# Nanobody design against a Pseudoxanthomonas DUF3247 family protein

Target, a DUF3247 family protein from Pseudoxanthomonas: MNELPERIVESQEEIARLEALCRVLDDQAQVRLRLADGSYVDGVVAVRPSMQTFRLDGREGTNALLRLEPLSGTTPPRYLWLDGVAEVIRLGTA

Starting nanobody, numbered sequentially along the chain: DVQLVESGGGLVQPGGSLRLSCAASGRTSDILSTGWFRQAPGKAREFVVAISVLGTREDAVSLEGRFTISRDNAKNTVYLQINSLRPEDTAVYYCASAFSVSRDKLSDEDRYDYWGQGTLVTVSS

Predicted structure:
């Protein structure tokens, strides 16, 4: 595991929400994400994210790492933890 | 694009019930949120209830649970069950959809990209 999340999700309701986010962020989806801090990130979901189990501070929980490719150009990919995604806007699919 | 068509409105007596339907066509696979709004004559349009593909539900608190939203994914149709109808429920009811979903509020009209023409519910006195 190369990177650990700052937060994990433990409740059944939040786990179900993360699972649904993984389904919404399907291969080739073009999306705009609003993050918890109010900022926006646009990108293409090349690979649907998968939920993973983590241990953090003695507690066990879940999160998912999302990789967004740029919509165009040569900007590096962006990596985001899904618990920090407040809003998903579908722009289209390729 | 998405087209939304509401149906099921009509004249009912106080205490009655109605089920409104919102049938979607077009880019229905991109719809992530669906909501119901209403507008009484001479008043601003107000939020009633909404649901998202993430399972998020939000109800207008002032309506005290008399309004229930449900979805039939196979038919691309969302329903609004209205119970214990009162004269103040008289309004044009609008279905709205969005290609977005938020973990927080679904009540903001500005989130919704597509709107139906509305269906009139009249509750007699």
């Amino acid at each position: 595991m190369n990177e650990l999340p700052e937060r994990i999700v433990e409740s059944q309701e939040e786990i179900a929400r993360l699972e649904a986010l993984c389904r919404v962020l399907d291969d080739q989806a073009q999306v705009r994400l609003r993050l918890a801090d109010g900022s926006y990130v646009d990108g293409v979901v090349a690979v649907r994210p998968s939920m993973q189990t983590f241990r953090l501070d003695g507690r066990e929980g879940t999160n998912a790492l999302l990789r967004l490719e740029p919509l165009s150009g040569t900007t590096p990919p962006r990596y985001l933890w899904l618990d920090g995604v407040a809003e998903v806007i579908r722009l289209g699919t390729a | 694009d998405v087209q939304l068509v509401e149906s099921g409105g009509g004249l009912v007596q106080p205490g009655g019930s109605l089920r409104l339907s919102c049938a979607a066509s077009g880019r229905t696979s991109d719809i992530l949120s669906t909501g119901w709004f209403r507008q009484a004559p001479g008043k601003a349009r107000e939020f009633v209830v909404a649901i998202s593909v993430l399972g998020t539900r939000e109800d207008a608190v002032s309506l005290e649970g008399r309004f229930t939203i449900s979805r039939d994914n196979a038919k691309n149709t969302v329903y609004l069950q209205i119970n214990s109808l009162r004269p103040e429920d008289t309004a044009v009811y609008y279905c709205a959809s969005a290609f977005s979903v938020s973990r927080d509020k679904l009540s903001d009209e500005d989130r919704y990209d597509y709107w139906g023409q509305g269906t009139l519910v009249t509750v007699s006195s």

Nothing here was measured; all structures and effects on binding are model predictions.

## Round 1: F99H

F99H is predicted to weaken binding relative to the parent, the best design so far. In the binder's CDR3, F99 makes a backbone-to-backbone hydrogen bond with target R90, while the histidine variant cannot be placed with confidence. Histidine offers the same backbone groups, so the hydrophobic ring may help hold the loop in position.

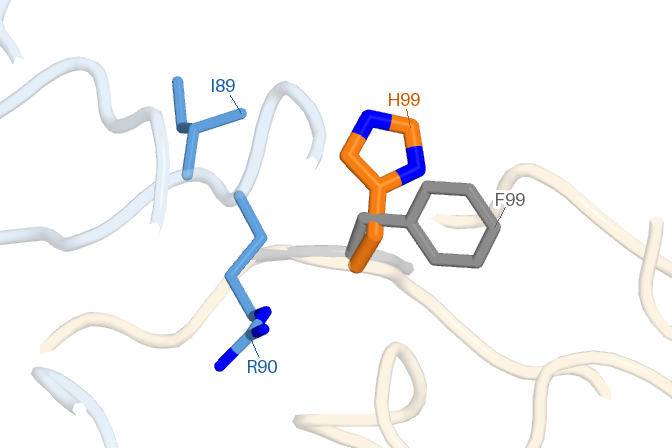
F99H near target I89 and R90, with the old side chain in gray, the new one in orange and target residues in blue. These views use one predicted model apiece and draw its polar contacts as dashes; some don't hold up in repeat predictions, and the text doesn't count them.

## Round 2: R111G

Modelling places R111G below the parent. The binder's R111, in CDR3, forms a salt bridge with E87 on a target strand. Glycine has no side chain to reach that carboxylate and makes no lasting contact, so the lost charge pair is the likely cost.

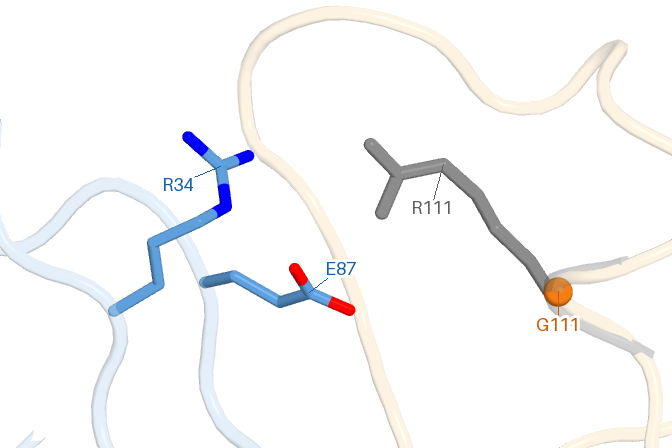
R111G with target R34 and E87.

## Round 3: R111S

R111S appears to compromise predicted binding. Serine is polar but short and uncharged, and nothing replaces the salt bridge to target E87. The binder's K105 also comes close to target R34, a potentially repulsive pairing of positive charges.

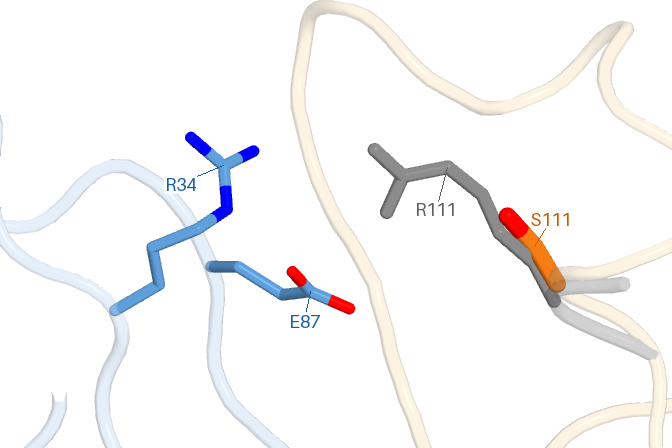
R111S with target R34 and E87.

## Round 4: L54I

L54I is predicted to benefit binding and becomes the parent. In CDR2, leucine rests against A20 and L21 on a target helix, and isoleucine keeps both while adding R17. The binder's R103 stops touching target R17, which also separates two like charges. A side chain that branches closer to the backbone may fit this helical surface better.

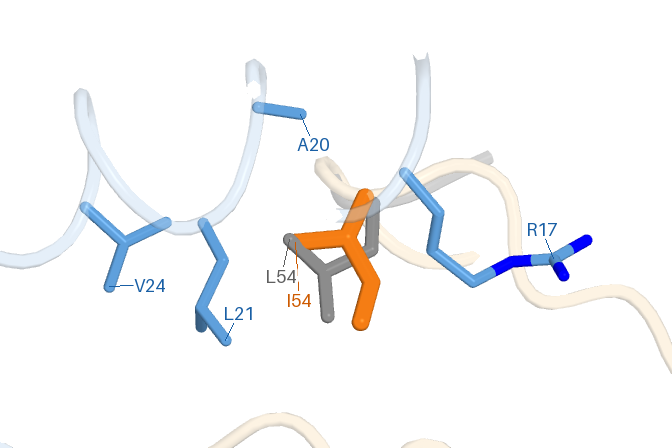
L54I with target R17, A20, L21 and V24.

## Round 5: D30P

Under D30P, the binder's predicted affinity falls. D30 in CDR1 forms a salt bridge with target R90, whereas proline only grazes that residue. Proline removes the negative charge and also restricts the backbone, and either change could account for the loss.

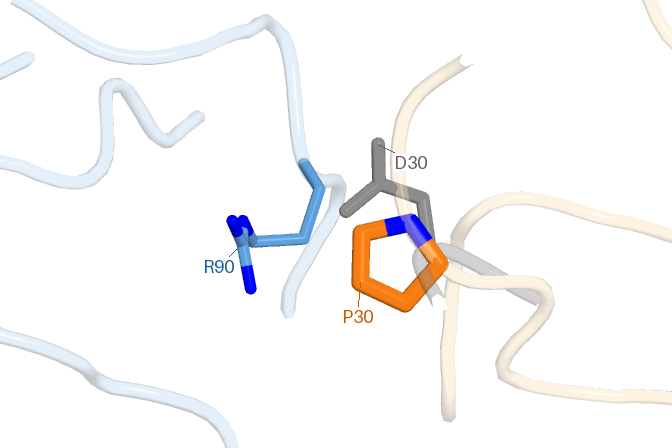
D30P with target R90.

## Round 6: S102T

The computed verdict on S102T is weaker binding. Both serine and threonine at this CDR3 position hydrogen bond to target R34 and lie against target E87, so the contacts do not explain the drop. One possibility is that there is little room for even an extra methyl group.

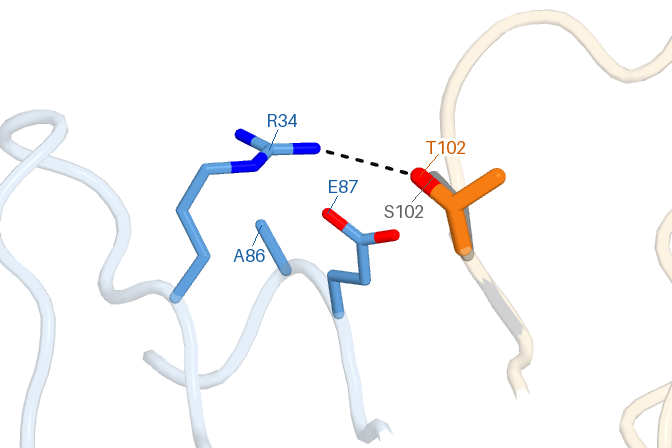
S102T with target R34, A86 and E87.

## Round 7: D104V

For D104V, the prediction is weakened binding relative to the parent. The binder's D104, in CDR3, pairs with target R34 in a salt bridge, which uncharged valine cannot form, and V104 finds no stable contact. Binder S102 also loses its packing on target E87. A new backbone hydrogen bond from binder S29 to target R90 apparently does not compensate.

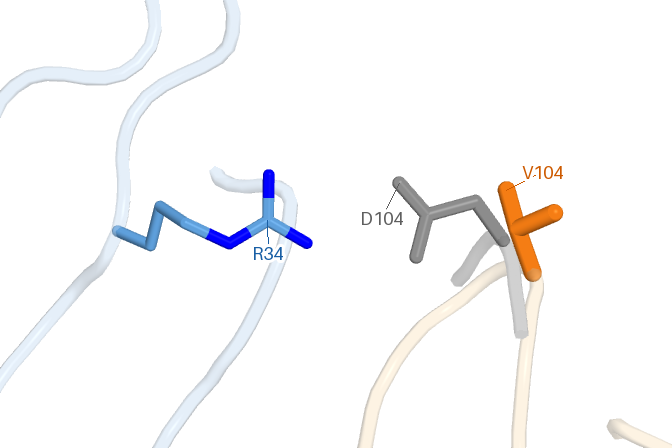
D104V with target R34.

## Round 8: V101R

Modelling puts V101R far below the parent. V101 in CDR3 shares a backbone hydrogen bond with target V88, and with arginine there is no reliable bound arrangement. Valine is compact and favors extended backbones, so a long, charged replacement plausibly disrupts the loop's pairing with the target strand.

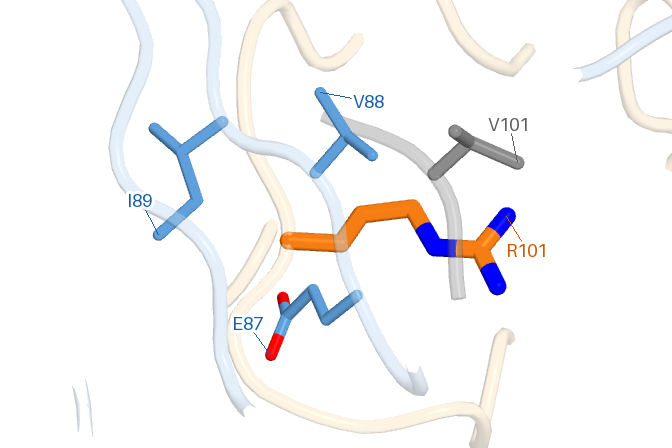
V101R, laid onto the earlier design's pose, with target E87, V88 and I89.

## Round 9: S100E

S100E appears to compromise predicted binding severely. Like serine, glutamate at this CDR3 position sits against target I89, but it brings a negative charge near target E87, and that repulsion is a likely cause. Binder V101 gains packing on target V88, while binder R103 approaches the like charge of target R17 and loses a hydrogen bond to the backbone of target V85.

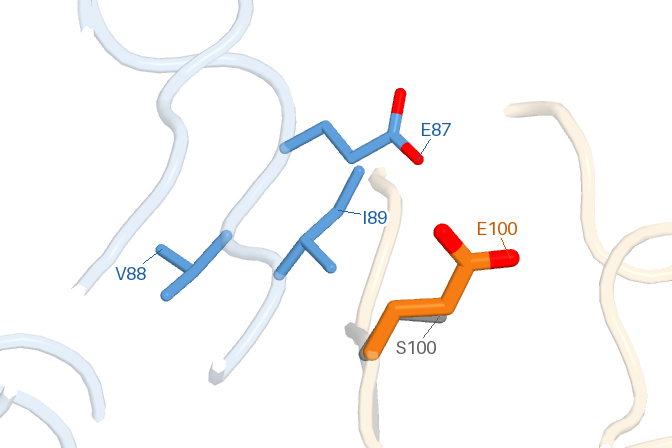
S100E with target E87, V88 and I89.

## Round 10: L32G

L32G is predicted to be highly detrimental. The binder's L32, in CDR1, makes hydrophobic contact with V24 on the target helix, and the glycine variant has no dependable docking position. Removing the side chain probably costs both that packing and some of the loop's rigidity.

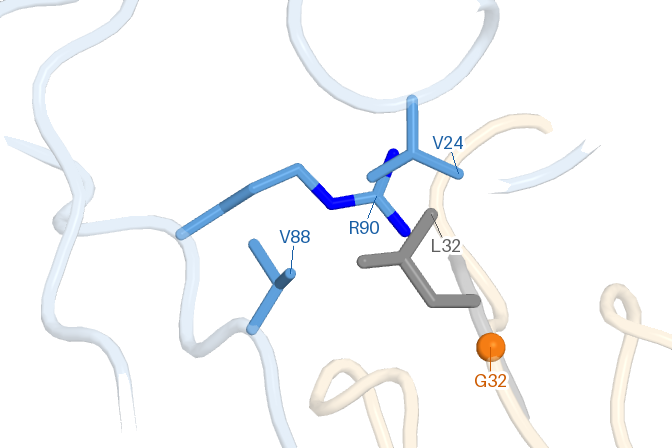
L32G with target V24, V88 and R90.

## Round 11: T56E

Under T56E, predicted affinity rises, and the mutation joins L54I in the parent. Threonine in CDR2 hardly reaches target R17, but the longer, acidic glutamate forms a salt bridge with it, the likely source of the gain.

Other contacts shift too. Binder V101 now packs on target V88, and binder R103 lies against target R17, where E56 may offset their like charges. Binder L32 loses target V24, and binder R103 gives up hydrogen bonds to the backbone of target D83 and V85.

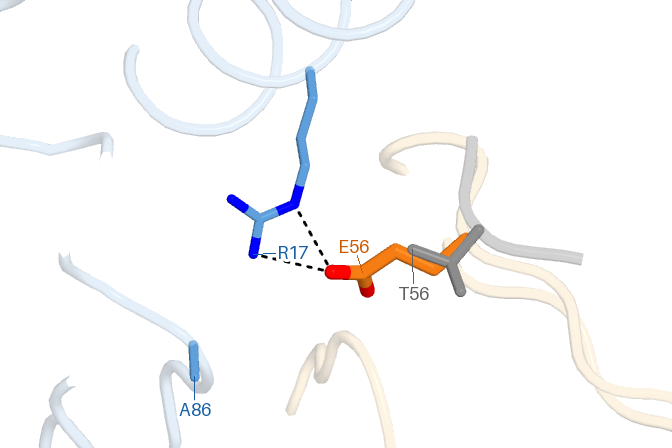
T56E with target R17 and A86.

## Round 12: S102F

The computed verdict on S102F is much weaker binding. The binder's serine hydrogen bonds to target R34 and fits against target E87, while the phenylalanine variant yields no trustworthy complex. The ring lacks a hydroxyl and is probably too bulky for this charged spot.

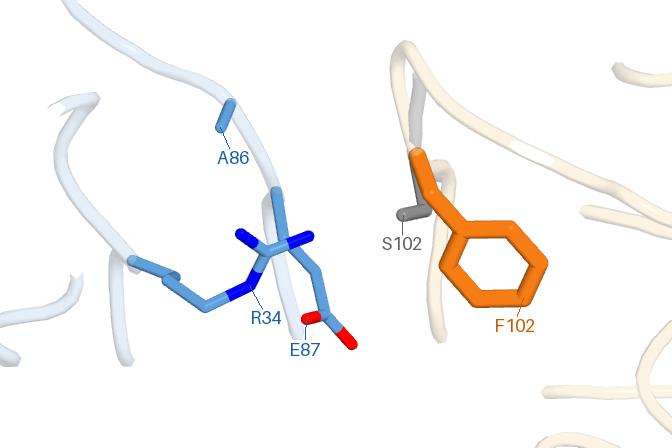
S102F with target R34, A86 and E87.

## Round 13: S100D

For S100D, the prediction is greatly weakened binding. The binder's serine rests on target I89, but with aspartate the position of the binder becomes uncertain. Both acidic residues have now fared badly here, which suggests that a negative charge near target E87 is unwelcome at either side-chain length.

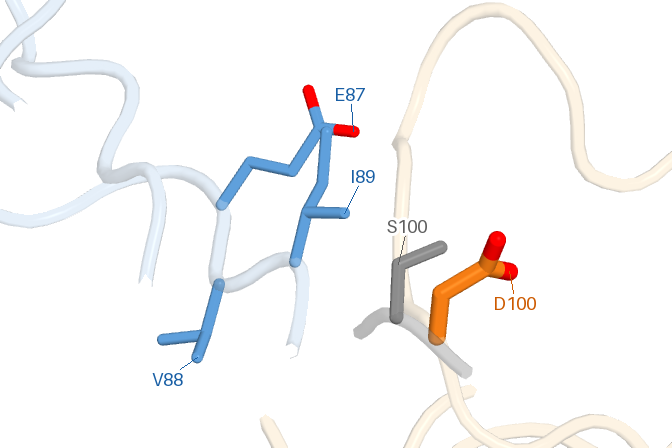
S100D with target E87, V88 and I89.

## Round 14: R111A

Modelling places R111A far below the parent. Here the binder's R111 both packs against target E87 and forms a salt bridge with it, despite lying near the positive target R34. Alanine keeps no consistent contact. Binder K105 also approaches target R34, and binder V101 loses its packing on target V88. As with glycine and serine, the missing charge pair probably underlies the loss.

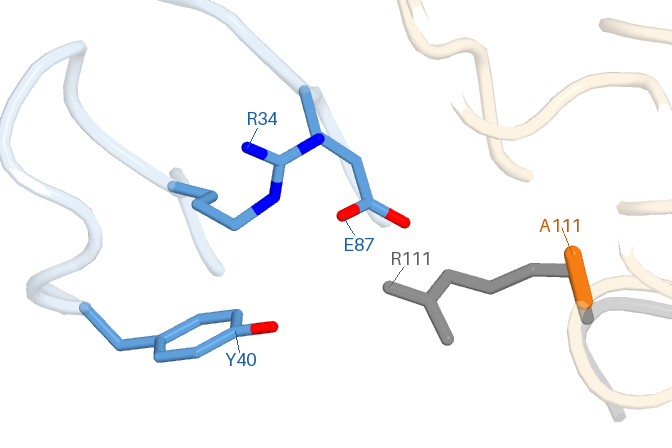
R111A with target R34, Y40 and E87.

## Round 15: S102R

S102R appears to reduce predicted binding sharply. The binder's serine touches target E87 and hydrogen bonds to target R34, whereas the arginine variant has no well-defined placement. Arginine could in principle pair with E87, but its bulk, and perhaps its charge beside R34, seem to count against it.

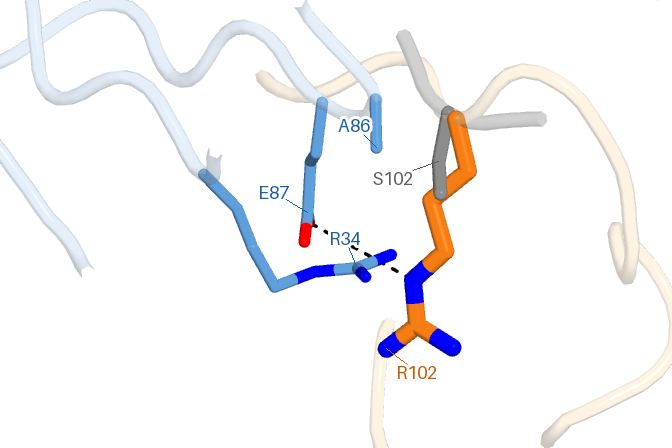
S102R with target R34, A86 and E87.

## Round 16: S102W

S102W is predicted to be strongly detrimental. Tryptophan still touches target E87 but loses the hydrogen bond to target R34. Binder D104 loses its salt bridge to R34, binder R103 its packing on target A86, and binder I54 its packing on target L21. Binder D30 and L32 gain contacts with target R90, but the spread of losses suggests that the large ring displaces the binder.

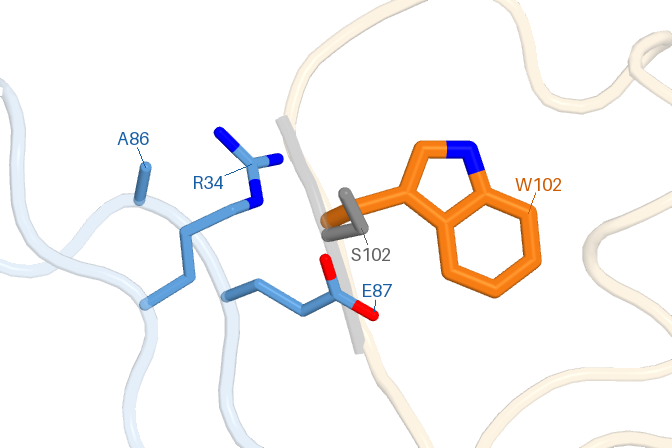
S102W with target R34, A86 and E87.

## Round 17: I54V

Under I54V, predicted affinity increases, and this variant becomes the parent, keeping T56E. Isoleucine at this stage touches target A20 and L21, while valine reaches R17 as well. Binder L32 also gains packing on target V24 and R90. Valine keeps the branch near the backbone with one carbon fewer, which may let CDR1 and CDR2 settle more snugly on the target.

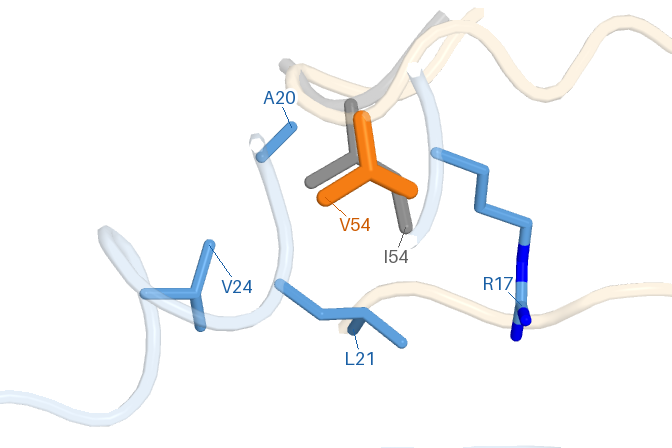
I54V with target R17, A20, L21 and V24.

## Round 18: L32I

The computed verdict on L32I is far weaker binding. The binder's leucine packs against target V24 and R90, and the isoleucine variant cannot be docked convincingly. The two residues are isomers, so hydrophobicity alone seems insufficient. Together with the glycine result, this points to a need for leucine's particular shape.

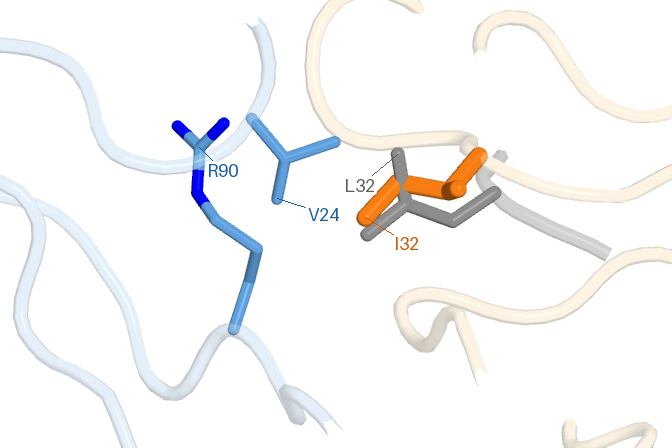
L32I with target V24 and R90.

## Round 19: S102R

For S102R, now made on the V54 parent, the prediction is again greatly weakened binding. This time arginine packs on target E87 and forms a salt bridge with it, and binder D30 gains one with target R90. However, serine's hydrogen bond to target R34 disappears, as does the salt bridge from binder D104 to R34. Binder V101 and R103 lose their packing on target V88 and A86, respectively. The new charge pairs apparently cannot repay the disturbed fit along CDR3.

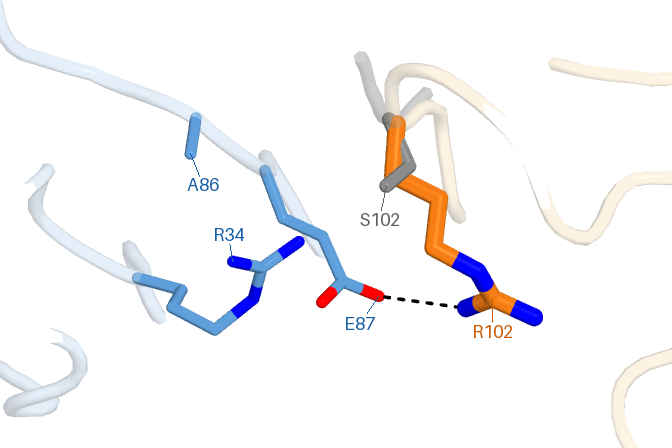
S102R with target R34, A86 and E87.

## Best design

The best design is the round 17 variant, which differs from the start by L54V/T56E, both in CDR2. It is predicted to bind far better than the starting nanobody, and its interface is modelled with confidence.

Final sequence: DVQLVESGGGLVQPGGSLRLSCAASGRTSDILSTGWFRQAPGKAREFVVAISVVGEREDAVSLEGRFTISRDNAKNTVYLQINSLRPEDTAVYYCASAFSVSRDKLSDEDRYDYWGQGTLVTVSS

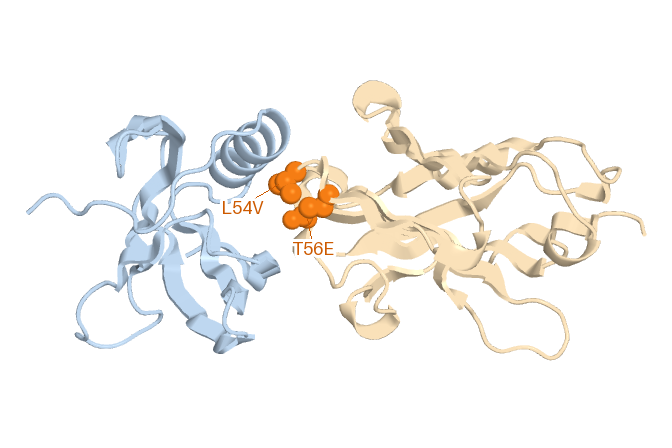
The whole final complex, with the target in pale blue, the binder in pale orange and the side chains that differ from the start as orange spheres.

## What the target wants from a binder

The predictions favor a CDR3 that runs along the target strand, with binder F99, V101 and R103 making backbone hydrogen bonds to target R90, V88 and A86. Side chains appear to matter even here, since histidine at 99 and arginine at 101 both fare poorly. Binder position 100, against target I89, does best with serine and should avoid acidic residues. Position 102 also favors serine, as every larger residue tried is predicted to weaken binding.

On the target helix, the predictions favor closely fitted hydrophobic groups. Binder position 54 prefers valine to isoleucine, and isoleucine to leucine, against target R17, A20 and L21. Binder position 32 prefers leucine against target V24 and R90, with neither glycine nor isoleucine a workable substitute.

Around these contacts, the models favor complementary charges: binder E56 for target R17, binder D104 for target R34 and binder R111 for target E87. Binder R103 also pairs with target E14 in the final model, though that position was never varied. Aspartate is preferred to proline at binder position 30, although its salt bridge to target R90 is absent from the final model. The predictions argue against removing these charges, or adding a new salt bridge at the expense of the CDR3 fit.